The target is an LprI family lysozyme inhibitor protein from Herbaspirillum.

Target sequence: MKYLLAALIGMTGIPLQAYAGNSYCDSRQPNREVIACYKSGIEVHASQIKKNYQILMQSPKLSPQEKDALRKDQEAWINKVGQHCGSDVRCVHDAAKERNAYLYLRVHKS

Starting binder sequence: QEEEIIEEALFLFDVFLDLLIAGNPKSTRSSFRDLAESIGKSIAKNNKVSSEEQIARLKKALEKRIKKRLQ

Structure prediction before any mutation:
């Protein structure tokens, strides 16, 4: 039952690499495969961030003021990550994973 | 080594441009330039890249991508 719930969550289009975190990618060899692993995870998390952000922006449950606040928050988050992480794909991956989880909860919180 | 840093910066910039455009396509030009500057400064700080030519090449490539994405 528990493994089926994990598989069902993955059926929303999120591959296992996105959930494996740092130990999965860090175990790849050679180092260019570690980088590729993080880039793939970033693409998955960014895709989910974009999807969930658009769901919230189209939601009748958010007021125009809440949507404006979310728009500003999204832009601030992107700039903060760019300033903090630069070209460090592991840094960006970890930030995107966190942001993806936050927006997922916002979409599914009733 | 420097080629890899630039390549990764461009990859990440493309990801973030897509997110910015999805968020607010009409008001993103200055935000794209701020992002490009932030990435450039972070790279120079964290990787001890002191070549002003390499930083200038990165900024030029980022500006080209901004122009392409806003069309």
């Amino acid at each position: 039952m528990k493994y089926l719930l994990a598989a069902l969550i993955g059926m929303t289009g999120i591959p296992l690499q996105a959930y494996a975190g740092n130990s999965y990618c860090d175990s790849r060899q050679p180092n260019r495969e570690v980088i590729a692993c993080y880039k793939s995870g970033i693409e998955v998390h960014a895709s989910q961030i974009k999807k969930n952000y658009q769901i919230l922006m189209q939601s009748p449950k958010l007021s125009p003021q809440e949507k404006d606040a979310l728009r500003k928050d999204q832009e601030a988050w992107i700039n903060k990550v760019g300033q903090h992480c630069g070209s460090d794909v592991r840094c960006v991956h970890d930030a995107a994973k966190e942001r993806n989880a936050y927006l997922y909860l916002r979409v599914h919180k009733s | 080594q420097e080629e890899e840093i630039i390549e990764e910066a461009l990859f990440l910039f493309d990801v973030f441009l897509d997110l910015l455009i999805a968020g607010n396509p009409k008001s993103t030009r200055s935000s794209f330039r701020d992002l490009a500057e932030s990435i450039g400064k972070s790279i120079a700080k964290n990787n001890k890249v002191s070549s002003e030519e390499q930083i200038a090449r990165l900024k030029k490539a980022l500006e080209k991508r901004i122009k392409k994405r806003l069309q």

All structures and binding effects described here were computed, and none has been tested by experiment.

The first variant put isoleucine in place of Ser38, in the binder's second helix, and predicted binding was stronger. Serine had touched only the target's Gln83, whereas isoleucine also reached Asn79 and Gly82. Its branched, nonpolar side chain probably covered the flat spot that glycine leaves on the target helix. This became the best design so far.

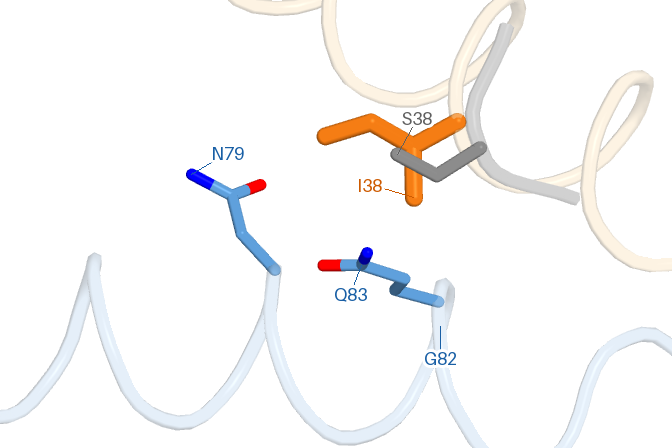
Isoleucine (new side chain, orange) in place of Ser38 (old, gray), with the target's Asn79, Gly82 and Gln83 in blue. Here and below, any dashes link polar atoms that lie close in one sampled model; the text follows the consensus of the predictions, so the two can differ.

With tryptophan in place of Phe16 and tyrosine in place of Ile43, predicted binding was weaker. In the first helix, tryptophan kept phenylalanine's contacts with the target's Ile78, Val81 and Val92 and added Trp77. In the second, tyrosine only grazed the target's Gly86–Ser87 loop, where isoleucine had rested. Either larger ring may have fitted poorly, and both were dropped.

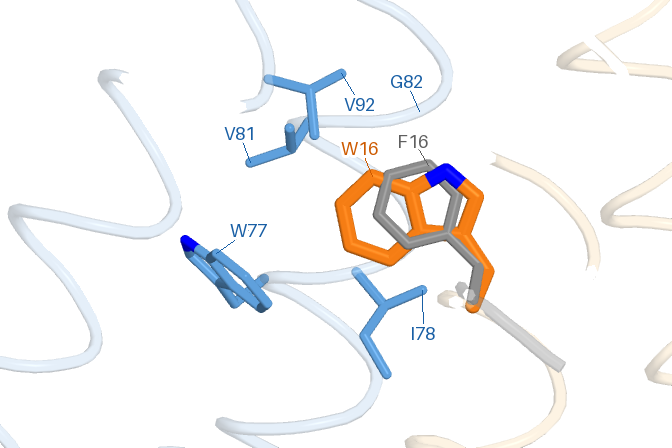
Tryptophan in place of Phe16, with the target's Trp77, Ile78, Val81 and Val92.

Methionine in place of Val15 left predicted binding about the same. The longer side chain still met the target's Ile42 and extended to Ala46, without evident benefit. Valine stayed.

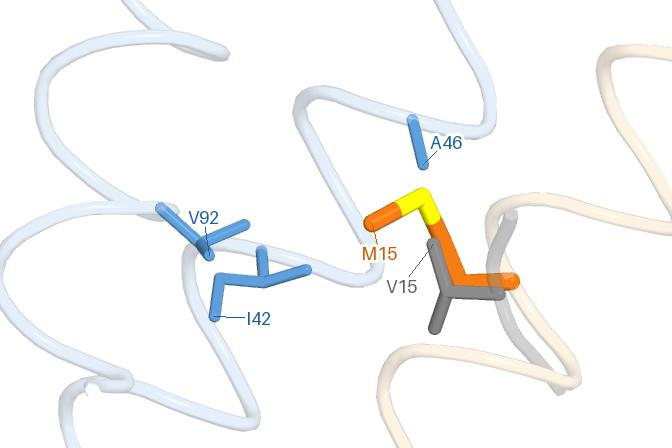
Methionine in place of Val15, with the target's Ile42, Ala46 and Val92.

Proline in place of Gly23, together with aspartate in place of Ile38, made predicted binding much weaker. Proline touched the target's Met57, but glycine's backbone hydrogen bond to Tyr53 was gone. Aspartate kept only marginal contact with the target's Asn79, and the binder's Ser42 lost its hydrogen bonds to the backbone of target residues Gln83 and Gly86. A constrained helix end and a charge replacing nonpolar packing were both plausible causes, and neither change was kept.

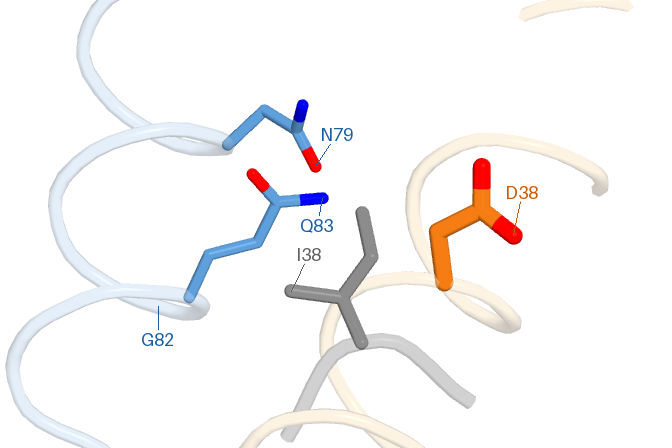
Aspartate in place of Ile38, with the target's Asn79, Gly82 and Gln83.

Next came tyrosine in place of both Phe11 and Ile38, and predicted binding was far weaker. Phe11 had lain against the target's Lys39, Ile42 and Glu43; tyrosine hydrogen-bonded to Glu43 and the Lys39 backbone but left Ile42. Tyr38 hydrogen-bonded to the target's Gln83 but no longer covered Gly82. The new polar contacts apparently did not repay the lost packing, and the variant was set aside.

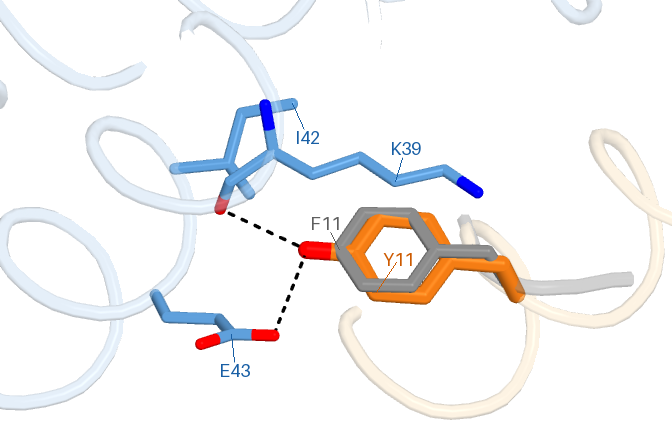
Tyrosine in place of Phe11, with the target's Lys39, Ile42 and Glu43.

Predicted binding was also much weaker with tryptophan in place of Asp18 and phenylalanine in place of Ile38. Aspartate had only brushed the target's Lys50, while tryptophan lay across Ala46, Ser47 and Lys50. Phenylalanine missed the target's Gly82, and the hydrogen bond from the binder's Gly23 to the target's Tyr53 disappeared. The added bulk may have shifted the binder, and both changes were discarded.

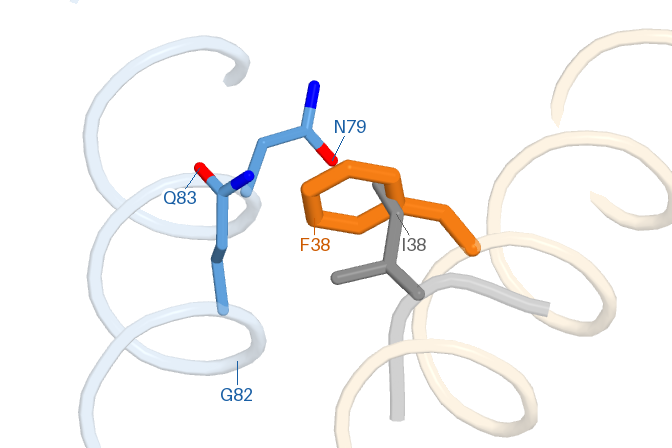
Phenylalanine in place of Ile38, with the target's Asn79, Gly82 and Gln83.

Methionine in place of Glu8, early in the first helix, gave weaker predicted binding. It retained glutamate's contacts with the target's Ile35 and Val89 and added Lys39 and Ser87. The local contacts did not explain the decline, although the distant hydrogen bond to the target's Tyr53 was again lost. Glutamate was retained.

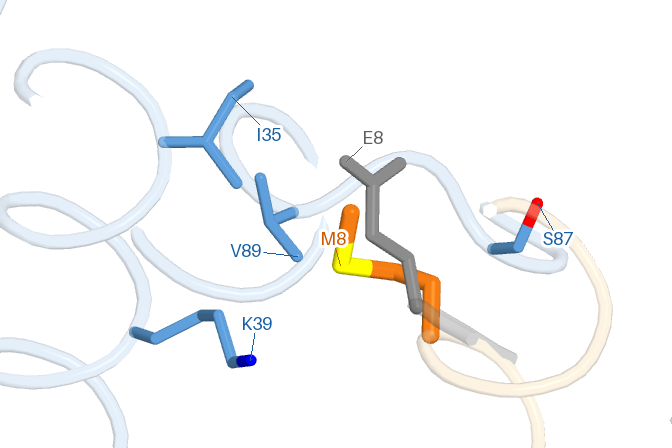
Methionine in place of Glu8, with the target's Ile35, Lys39, Ser87 and Val89.

With lysine in place of Glu8, predicted binding was essentially unchanged. Both residues lay against the target's Ile35 and Val89, suggesting that the sign of the charge mattered little here. Lysine was not adopted.

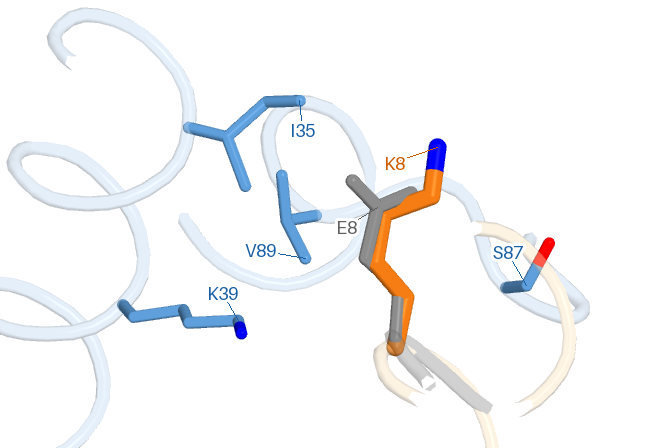
Lysine in place of Glu8, with the target's Ile35, Lys39, Ser87 and Val89.

Valine in place of Glu8 and tryptophan in place of Leu20 together weakened predicted binding. The short valine exchanged the target's Ile35 and Val89 for Ser87. Tryptophan spread from the target's Ile78 onto Glu75 and Asn79, while the binder's Ile38 lost Asn79 and the bond to the target's Tyr53 broke. Too little reach at one position or crowding at the other could have been responsible, and neither change stayed.

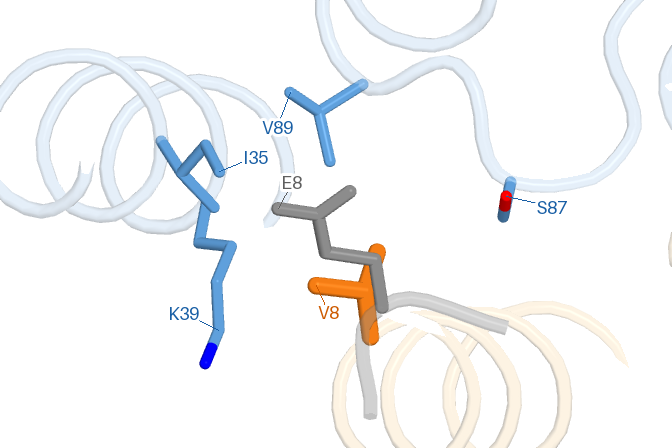
Valine in place of Glu8, with the target's Ile35, Lys39, Ser87 and Val89.

Arginine in place of Ile43 was enough on its own to make predicted binding much weaker. Isoleucine had sat against the target's Gly86 and Ser87, but arginine scarcely met Ser87, and the binder's Leu19, Leu35 and Ile38 each lost a contact. As with tyrosine, a large side chain seemed ill suited to this loop. The change was rejected.

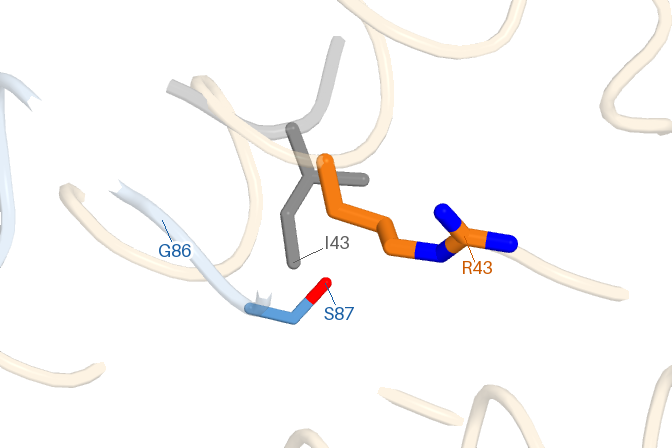
Arginine in place of Ile43, with the target's Gly86 and Ser87.

Alanine in place of Gly23 and valine in place of Ile43 gave stronger predicted binding. Alanine preserved the backbone hydrogen bond to the target's Tyr53 and added packing against Tyr53 and Gln74, while the binder's Asn24 gained a hydrogen bond to the target's Glu75. Valine kept both of isoleucine's loop contacts. Alanine's methyl group may have filled a gap and steadied the helix, though its effect could not be separated from valine's. Both entered the best design so far.

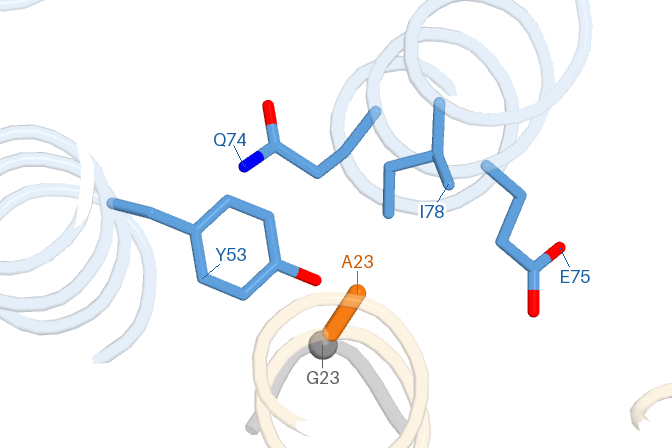
Alanine in place of Gly23, with the target's Tyr53, Gln74, Glu75 and Ile78.

Predicted binding was weaker with valine in place of Ala23 and alanine in place of Ser27. Valine kept the target's Gln74 but lost Tyr53 altogether, perhaps because its branch was too bulky. In the binder's loop, position 27 gave up a faint contact with the target's Glu75, and Asn24 let go of the target's Arg71 and Glu75. Both changes were dropped.

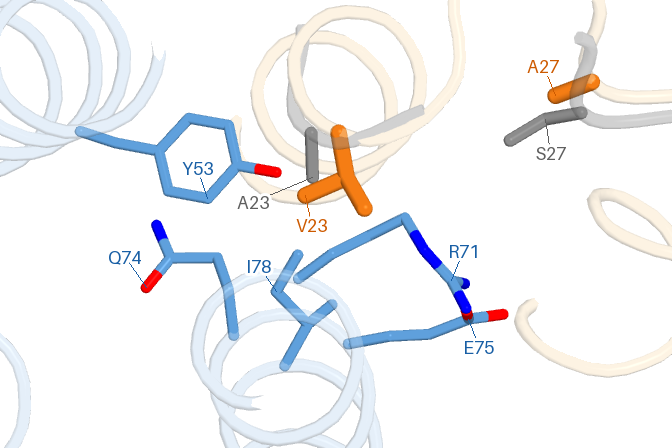
Valine in place of Ala23 and alanine in place of Ser27, with the target's Tyr53, Arg71, Gln74 and Glu75.

Glutamine in place of Leu19, with arginine in place of Asn24, made predicted binding far weaker. Leucine had nestled among the target's Ala46, Ile49, Lys50 and Ile78; glutamine kept only Ile78 and a hydrogen bond to the Ala46 backbone. Arginine formed a salt bridge where asparagine had hydrogen-bonded to the target's Glu75, but brought its positive charge close to Arg71. Lost nonpolar packing and repulsion may both have contributed, and the pair was not kept.

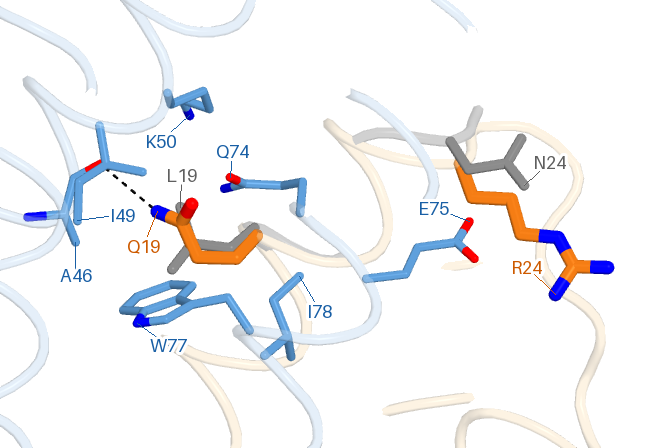
Glutamine in place of Leu19 and arginine in place of Asn24, with the target's Ala46, Ile49, Lys50, Glu75 and Ile78.

With histidine in place of Ile39 and phenylalanine in place of Leu62, predicted binding was stronger. Isoleucine had been only grazing the target's Gly82, whereas histidine settled against Gly86. The binder's Glu7 also gained a salt bridge to the target's Lys39. Position 62, in the third helix, had no lasting target contact before or after, so any effect there was presumably indirect. Both changes were carried forward.

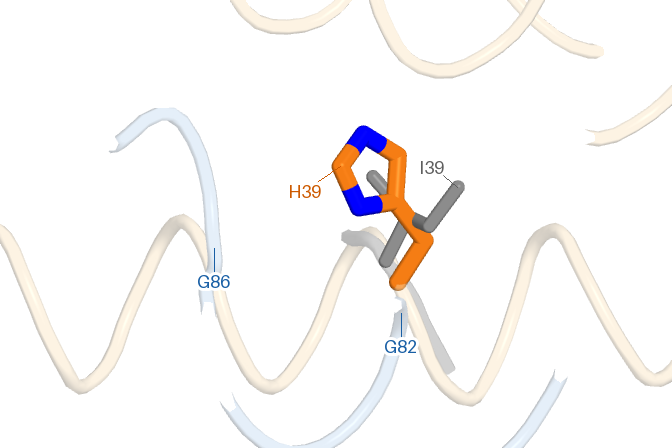
Histidine in place of Ile39, with the target's Gly82 and Gly86.

Tyrosine in place of Leu12 and histidine in place of Ser42 made little difference to predicted binding. Tyrosine met the same target residues as leucine: Ser87, Val89 and Val92. Histidine rested on the target's Gln83 and Gly86 instead of hydrogen-bonding to their backbone. Gains and losses may have balanced, and the best design so far stood.

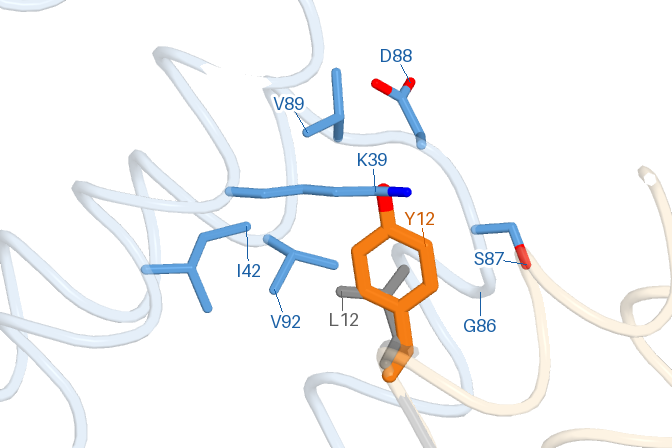
Tyrosine in place of Leu12, with the target's Ser87, Val89 and Val92.

Glutamine in place of His39 strengthened predicted binding. Histidine had touched only the target's Gly86, while glutamine lay along both Gly82 and Gly86 and hydrogen-bonded to the Gly86 backbone. Its flexible amide probably suited the main chain that these glycines leave accessible. The change was kept, although the binder's Glu7 lost its salt bridge.

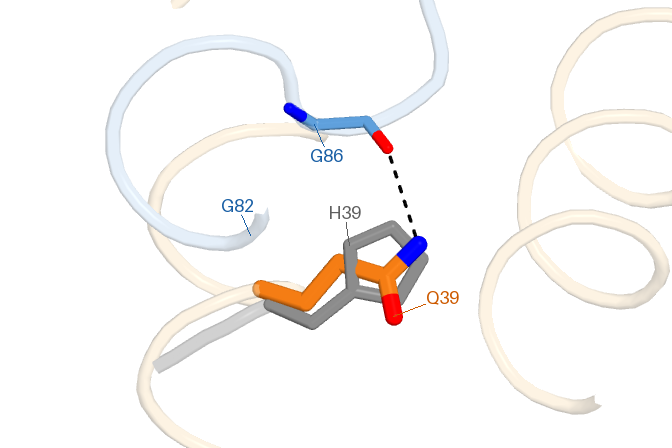
Glutamine in place of His39, with the target's Gly82 and Gly86.

This variant was the best overall, with far stronger predicted binding than the start and a confidently modelled interface. It carried Ala23, Ile38, Gln39, Val43 and Phe62.

Final binder sequence: QEEEIIEEALFLFDVFLDLLIAANPKSTRSSFRDLAEIQGKSVAKNNKVSSEEQIARLKKAFEKRIKKRLQ

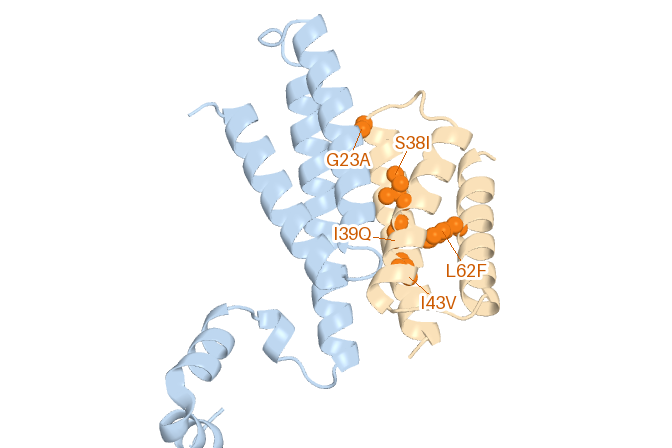
The final complex, with the target in pale blue, the binder in pale orange and side chains that differ from the start as orange spheres.

The predictions favored a nonpolar face on the binder's first helix, with Phe11, Leu12, Val15, Phe16, Leu19 and Leu20 covering the target's Ile42, Ile49, Ile78, Val81, Val89 and Val92. They also favored a small residue at binder position 23 that preserved the backbone bond to the target's Tyr53, followed by Asn24 beside the target's Arg71 and Glu75. On the second helix, they preferred isoleucine at 38 against the target's Asn79 and Gln83, glutamine at 39 bonded to the target's Gly86 backbone, and a compact aliphatic residue at 43.

The clearest changes to avoid were arginine at binder position 43 and methionine at 8. Aspartate or aromatics at 38, tyrosine at 43, proline or valine at 23, glutamine at 19 and arginine at 24 were also disfavored, though each was tried only alongside another change. Extra contacts from larger side chains did not reliably strengthen predicted binding, and the models more often favored a close fit that left the existing packing and backbone hydrogen bonds largely intact.